# Designing a minibinder for a Nocardioides DUF4439 protein

The target is a DUF4439 domain-containing protein from Nocardioides.

Target sequence: MSTSDEPLQTALAAEHAAVYLYAILGGRTSRTTAPALYADLRRAYESHRASRDQLQSLIADAGQQPVGPEPAYATPHGIDATEGIRRAALALERSCVETYAWLVSATDDAQRSWAINALRSGAVRELGFRGTPETFPGIHELADHS

Starting binder sequence: DLLRFIEGLESEVDSFDDDSESARRFRRQMRRFLRRLRRRVESGEITDPDDLVRELLRILRRLYRQYRDDDDVSAFVLFLMLFVAELLA

Co-folded model of the target and the binder:
């Protein structure tokens, strides 16, 4: 059914943008002067690539053609500095959380289970990019699933 | 039981320990919404957990956008979205 697959296409479009933007943010970040941020950006980049690939497979398995990326996306402002790069990553993850919260409501069964896991992963990345993990008591409980 | 789930959400909102103006506004908004949902469950208008969760996520997404620039409130809204999504898992 085309309506049941439109939500996955919306999420895939968002992941295409995320993959593109994380490549830019990673390329702007020095491993020497900001090694922790660089590592976080690489992990986020790989996570979004995995989500993109999984969405492509889910859409193809449903008999539909996965949407491709746009030729280019707008570059965030202020990414000449470490703080601006972190802020751009945070804004991106907030947008992903909105998308995946919506996707949970727009899907069912296995697609919904996938969306819940994507929402949880996005929440962990958002909390990591806030830059102050201990400013909010309980932040470890939100992110910890060990 | 849908009513127990709503009571759980009310309890979480009441336990949110933030006295900022944004947090007070958020609690007021969320309490009003939860009261409306409770009445709809009590009247039998909402009986399907799926319908309840869809409504909750719709409002929580709106509130998440509204409080985007408030770290404490937006983190709490994020927690509530995960809490609600787990009902469907």
């Amino acid at each position: 059914m085309s309506t049941s697959d439109e939500p996955l296409q919306t999420a895939l479009a968002a992941e295409h943008a995320a993959v593109y933007l994380y490549a830019i943010l990673g390329g702007r970040t020095s491993r020497t002067t900001a090694p922790a941020l660089y590592a976080d950006l690489r992990r986020a980049y790989e996570s979004h690539r995995a989500s993109r690939d999984q969405l492509q497979s889910l859409i193809a398995d449903a008999g539909q053609q996965p949407v491709g990326p746009e030729p280019a996306y707008a570059t965030p402002h202020g990414i000449d500095a470490t703080e601006g790069i972190r802020r751009a990553a945070l804004a991106l993850e907030r947008s992903c959380v909105e998308t995946y919260a919506w996707l949970v409501s727009a899907t069912d069964d296995a697609q919904r289970s996938w969306a819940i896991n994507a929402l949880r992963s996005g929440a962990v990345r958002e909390l990591g990019f806030r830059g102050t993990p201990e400013t909010f008591p309980g932040i470890h409980e939100l992110a910890d699933h060990s | 039981d849908l009513l127990r789930f709503i009571e759980g959400l009310e309890s979480e909102v009441d336990s949110f320990d933030d006295d900022s103006e944004s947090a007070r506004r958020f609690r007021r908004q969320m309490r009003r919404f939860l009261r409306r949902l409770r009445r709809r469950v009590e009247s039998g208008e909402i009986t399907d957990p799926d319908d309840l969760v869809r409504e909750l996520l719709r409002i929580l997404r709106r509130l998440y956008r509204q409080y985007r620039d408030d770290d404490d409130v937006s983190a709490f809204v994020l927690f509530l979205m995960l809490f609600v999504a787990e009902l469907l898992a």

All structures and binding effects described here are computed predictions, not laboratory measurements.

## Trial 1: Asp71Glu

The starting design is the first reference. Its Asp71, in helix 4, forms salt bridges with target Arg94 and Arg130, plus a backbone hydrogen bond to Arg130.

With glutamate here, computed binding goes down, and the reference stands. Glu71 packs against target Thr132 and hydrogen-bonds to it, but loses both arginines. The charge is unchanged, so the extra methylene probably carries the carboxylate out of position.

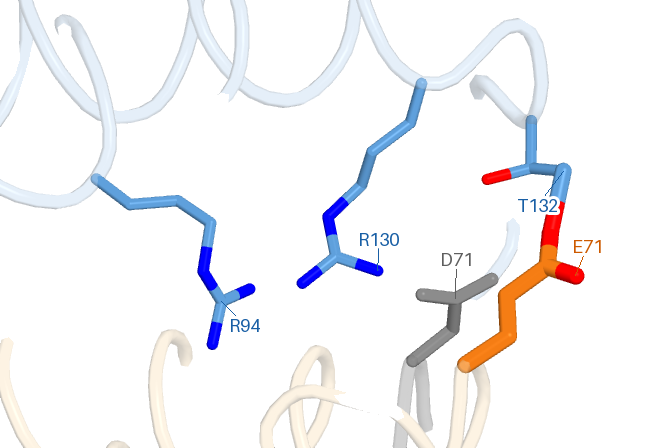
Asp71Glu with target Arg94, Arg130 and Thr132, showing the old side chain in gray, the new one in orange and the target residues in blue. The close-ups each come from a single predicted structure, whose polar contacts are dashed; the discussion ignores those that don't recur across predictions.

## Trial 2: Leu82Met

Binder Leu82, also in helix 4, packs against target Leu119 and Arg120.

The methionine variant is expected to be a weaker binder and is dropped. Met82 keeps Arg120 and reaches target Ala123 and Leu142, but leaves Leu119. A branched side chain that sits against Leu119 may suit this site better than a long, flexible one.

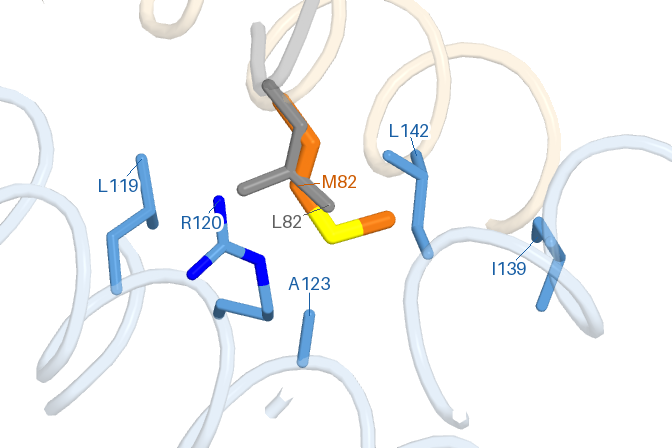
Leu82Met with target Leu119, Arg120, Ala123, Ile139 and Leu142.

## Trial 3: Leu78Phe and Ala89Glu

Binder Leu78 packs from helix 4 against target Val97 and Ala123. Ala89, the binder's last residue, only grazes target Ile116.

Together the mutations bring a large predicted loss, and neither is kept. The complex cannot be modelled with confidence, so there are no new contacts to interpret. Either the bulky ring or the added charge could be responsible.

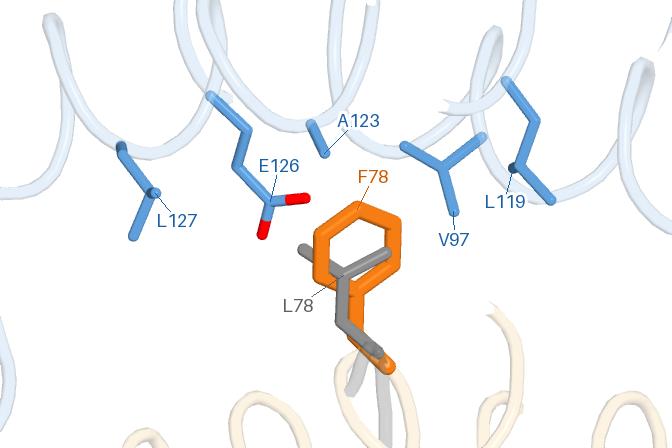
Leu78Phe with target Val97, Leu119, Ala123, Glu126 and Leu127.

## Trial 4: Ala85Asp

Ala85, in binder helix 4, lies in light contact with target Val104, Ile116 and Leu119.

Aspartate is predicted to be severely damaging and is rejected. It forms a salt bridge with target Arg120, but binder Glu86 loses its own bridge to that arginine, and binder Leu82 comes off target Leu119. The likely problem is a carboxylate, which is costly to strip of water, facing a hydrophobic patch.

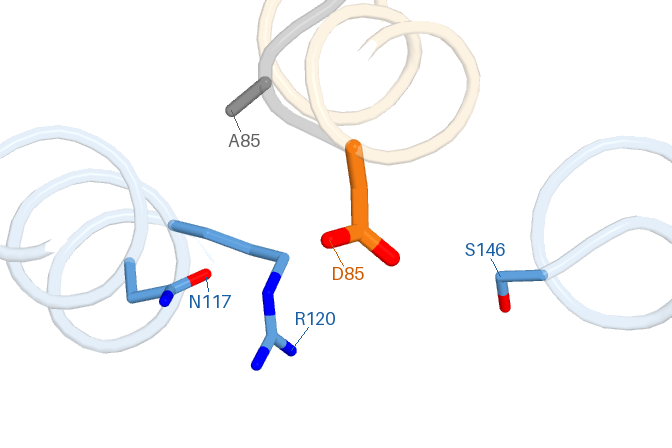
Ala85Asp with target Asn117, Arg120 and Ser146, with the old binder laid onto the new pose.

## Trial 5: Glu86Met

Binder Glu86, near the end of helix 4, makes a salt bridge with target Arg120.

Computed binding stays about level with methionine, so the reference is unchanged. Met86 only brushes target Arg120 and Leu142. Elsewhere, binder Arg54 gains a salt bridge with target Asp108, and binder Phe76 meets target Phe136. Either the original bridge contributes little or these contacts make up for it.

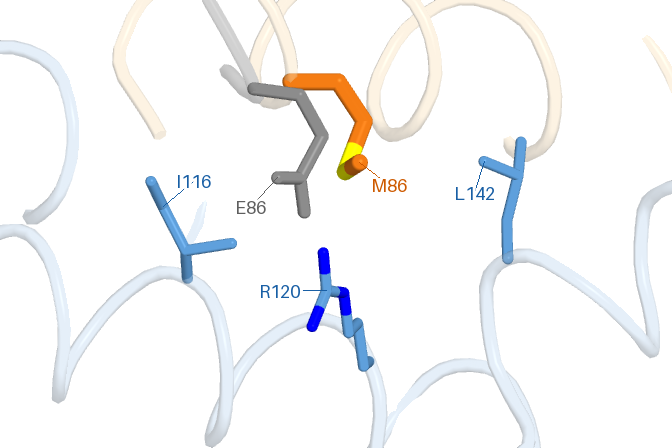
Glu86Met with target Ile116, Arg120 and Leu142.

## Trial 6: Arg61Lys

Binder Arg61, in helix 3, packs against target Ala101 and Trp102.

Lysine comes out far behind in the prediction, and arginine stays. Lys61 makes only glancing contact with target Glu98 and Trp102. Positive charge alone appears insufficient: arginine's broad, flat guanidinium group can lie against an aromatic ring in a way that lysine's small amino group cannot.

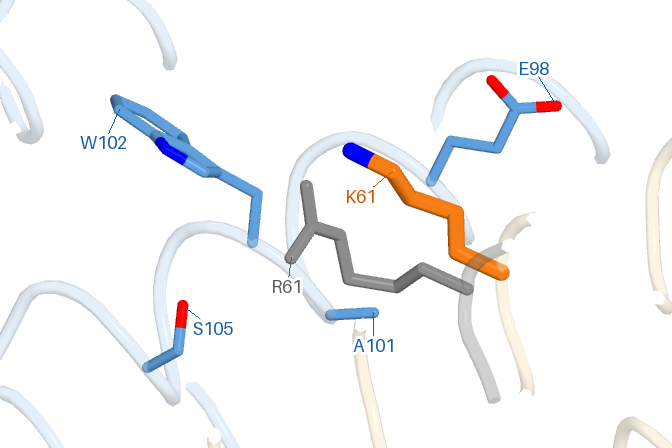
Arg61Lys with target Glu98, Ala101, Trp102 and Ser105.

## Trial 7: Leu78Phe

This trial changes only binder Leu78, the residue resting on target Val97 and Ala123.

The result is a large predicted loss, and the mutation is discarded. Once more, no reliable binding pose emerges. Phenylalanine is therefore enough to account for the outcome of trial 3, while the effect of Ala89Glu remains unknown. The site probably has room for leucine but not for a rigid aromatic ring.

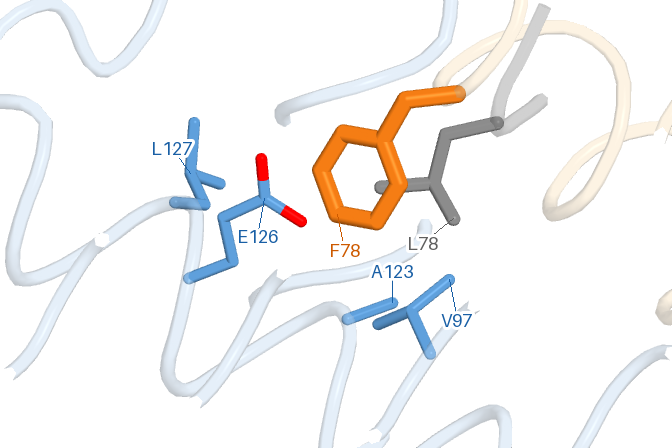
Leu78Phe with target Val97, Ala123, Glu126 and Leu127.

## Trial 8: Arg65Tyr and Leu88Ile

Binder Arg65, in helix 3, packs against target Glu98 and forms a salt bridge with it. Leu88, at the end of binder helix 4, rests on target Arg112.

The double mutant is expected to bind more weakly and is set aside. Tyr65 has little contact with Glu98, while Ile88 keeps Arg112 and adds target Ile116. The lost salt bridge is a plausible cause, although neither mutation is tried alone.

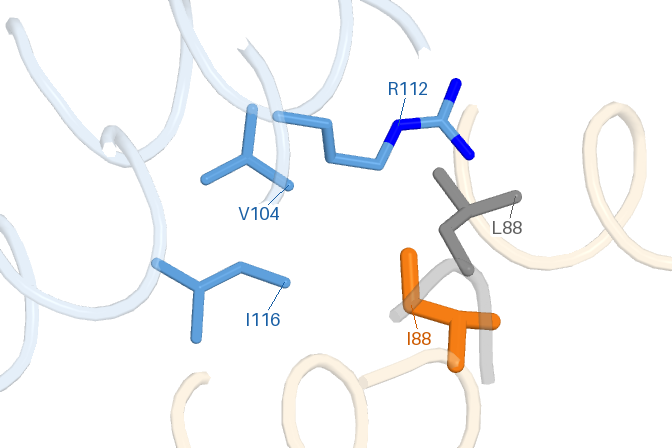
Leu88Ile with target Val104, Arg112 and Ile116.

## Trial 9: Leu88Phe

Binder Leu88, which packs against target Arg112, now becomes phenylalanine, with Arg65 left in place.

This gives a predicted gain, and the variant becomes the reference. Phe88 has the same partner, so its contacts alone do not explain the result, though an aromatic face may suit arginine better than an aliphatic side chain does. Binder Arg54 also gains a salt bridge with target Asp108, and binder Leu82 reaches target Ala123.

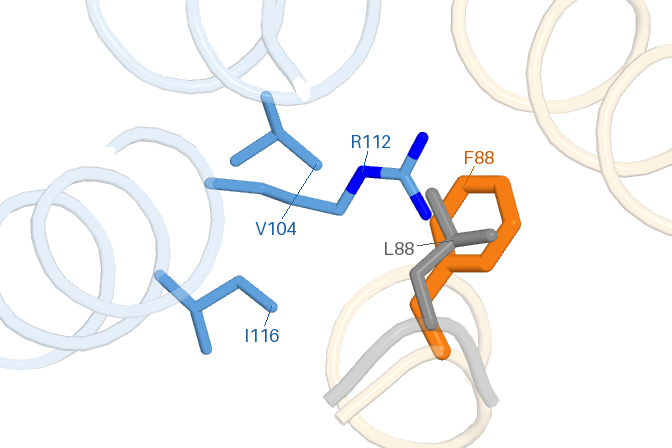
Leu88Phe with target Val104, Arg112 and Ile116.

## Trial 10: Val53Leu

Val53, in binder helix 3, has no consistent contact with the target.

Computed binding goes up with leucine, which joins Phe88 in the reference. Leu53 lightly touches target Val104, Ser105 and Arg112, and the binding pose shifts. Binder Ala85 now packs against target Ile116, while binder Arg54 loses its bridge to target Asp108 but also moves away from the like charge of Arg112. The benefit may owe more to this repositioning than to leucine's own faint contacts.

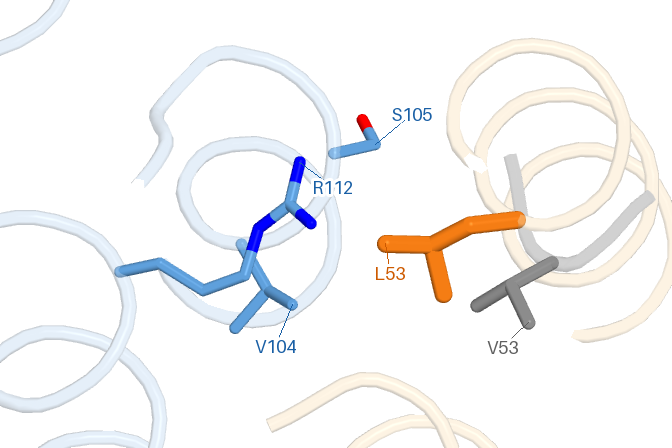
Val53Leu with target Val104, Ser105 and Arg112.

## Trial 11: Leu57Met and Leu82Val

In the reference, binder Leu57 in helix 3 packs against target Val104 and Ser105. Binder Leu82 contacts target Leu119, Arg120 and Phe136.

The pair is predicted to be advantageous, and both mutations enter the reference. Met57 keeps leucine's partners and adds target Ala101. Val82 packs against target Leu119 and Leu142, retaining the Leu119 contact that methionine gave up in trial 2. Binder Arg61 also gains a hydrogen bond to the backbone of target Glu98. The two helices may fit the target more closely, but the credit cannot be divided between the mutations.

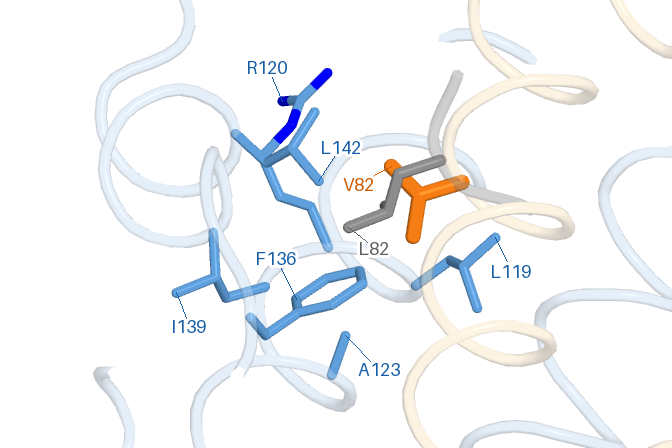
Leu82Val with target Leu119, Arg120, Ala123, Phe136, Ile139 and Leu142.

## Trial 12: Ala85Glu

Binder Ala85 by now packs against target Val104 and Ile116.

With glutamate, computed binding falls sharply, so alanine is retained. Glu85 keeps Ile116 and forms a salt bridge with target Arg120, but loses Val104. Binder Leu53 and Met57 also come off target Ser105. Both acidic residues reach Arg120 and both fare badly, suggesting that this salt bridge cannot pay for extra bulk and charge at a tight, nonpolar site.

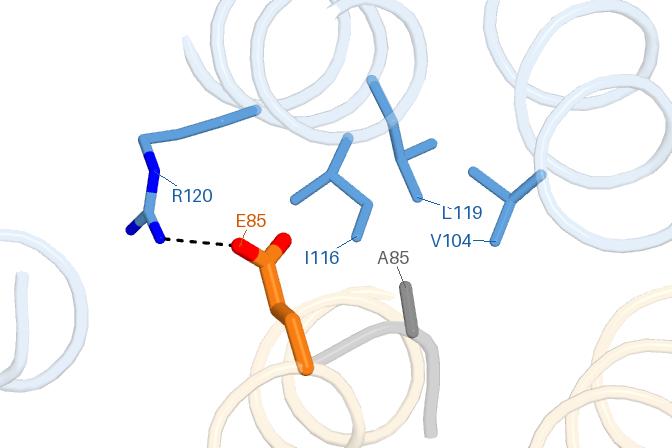
Ala85Glu with target Val104, Ile116, Leu119 and Arg120.

## Trial 13: Arg54Lys

Binder Arg54, in helix 3, packs against target Ser105.

Lysine is predicted to be tolerated, with no clear advantage, and the reference keeps arginine. Lys54 makes the same contact. Unlike position 61, where the same exchange is costly, this site seems to have no particular use for a guanidinium group.

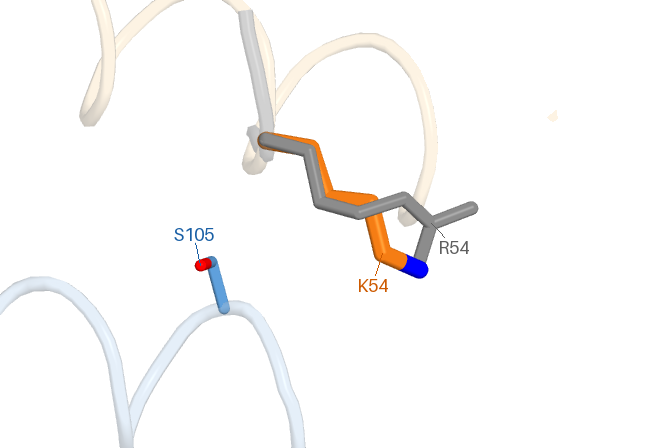
Arg54Lys with target Ser105.

## Trial 14: Ser74Gln

Ser74, in binder helix 4, hydrogen-bonds to target Arg130.

The glutamine variant comes out about even in the prediction and is not adopted. Gln74 instead packs against target Arg94 and hydrogen-bonds to it, while binder Phe79 gains contacts with target Ile139 and Leu142. Trading one arginine partner for another probably leaves the balance unchanged.

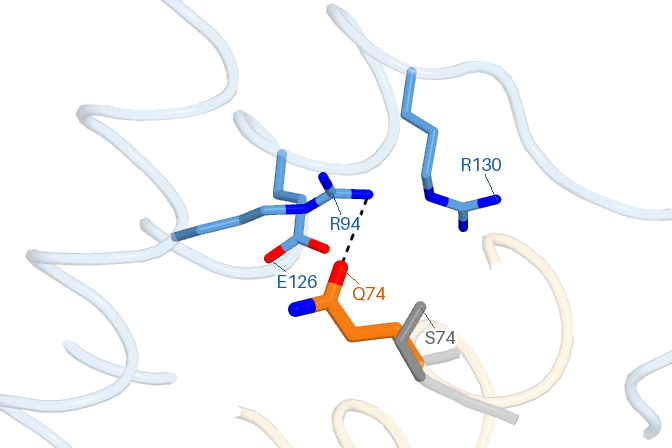
Ser74Gln with target Arg94, Glu126 and Arg130.

## Trial 15: Met57Thr

Binder Met57 lies across target Ala101, Val104 and Ser105.

Threonine brings neither a predicted gain nor a loss, and methionine stays. Thr57 keeps Ala101 and Ser105 but no longer reaches Val104. New contacts may compensate: binder Arg61 forms a salt bridge with target Glu98, and binder Met81 packs against target Val97. Position 57 apparently does not need a long side chain.

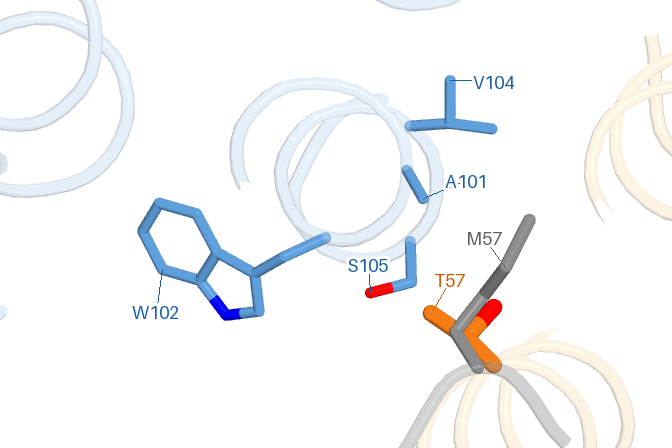
Met57Thr with target Ala101, Trp102, Val104 and Ser105.

## Trial 16: Tyr64Arg

Binder Tyr64, in helix 3, packs against target Arg94, Val97 and Glu98 and hydrogen-bonds to target Glu126.

The arginine variant is expected to be a weaker binder and is not kept. Arg64 retains Val97 and forms a salt bridge with Glu126, but brings positive charge close to target Arg94 and Arg130. Binder Asp71 and Ser74 both lose hydrogen bonds to Arg130. Repulsion and reduced packing probably outweigh the new bridge.

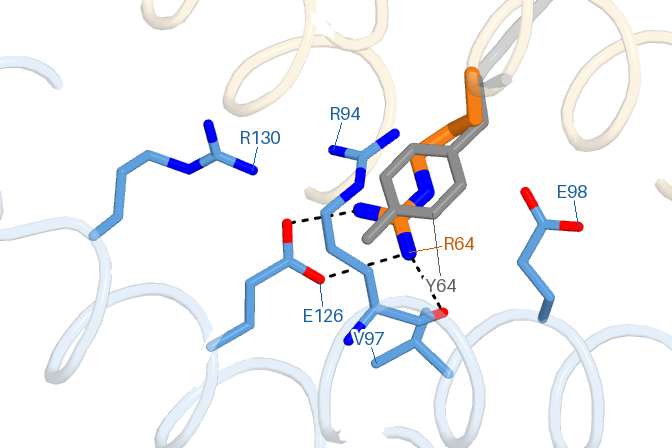
Tyr64Arg with target Arg94, Val97, Glu98, Glu126 and Arg130.

## What this target wants from a binder

The best design is the reference from trial 11, carrying Val53Leu, Leu57Met, Leu82Val and Leu88Phe. It is confidently modelled and comes out far ahead of the starting design in predicted binding.

Final binder sequence: DLLRFIEGLESEVDSFDDDSESARRFRRQMRRFLRRLRRRVESGEITDPDDLLRELMRILRRLYRQYRDDDDVSAFVLFLMVFVAELFA

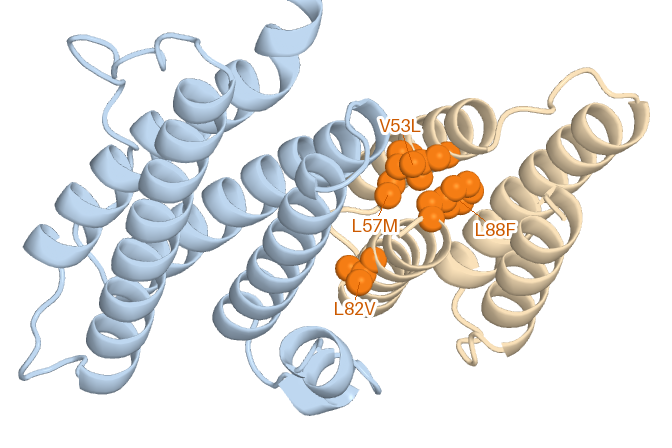
The whole final complex, with the target in pale blue, the binder in pale orange and the side chains that differ from the start as orange spheres.

Binder helices 3 and 4 carry the interface. Along helix 4, the predictions favor nonpolar side chains of well-matched size: leucine at 78 against target Val97 and Ala123, a branched residue at 82 against target Leu119, and alanine at 85 against target Val104 and Ile116. They also favor phenylalanine at 88, although it has no steady contact in the final model.

Along helix 3, they favor leucine at 53 beside target Val104, arginine at 61 against target Ala101 and Trp102, and tyrosine at 64, where it combines packing with a hydrogen bond to target Glu126. Among the charged contacts, binder Asp71 is preferred opposite target Arg130, and binder Arg65 is probably worth keeping opposite target Glu98. Binder positions 54, 57, 74 and 86 each accept the alternative tried.

The predictions argue against phenylalanine at binder position 78, methionine at 82, acidic residues at 85 and positive charge at 64. Even the conservative exchanges Arg61Lys and Asp71Glu lower computed binding, so at those positions shape and reach appear to matter as well as charge.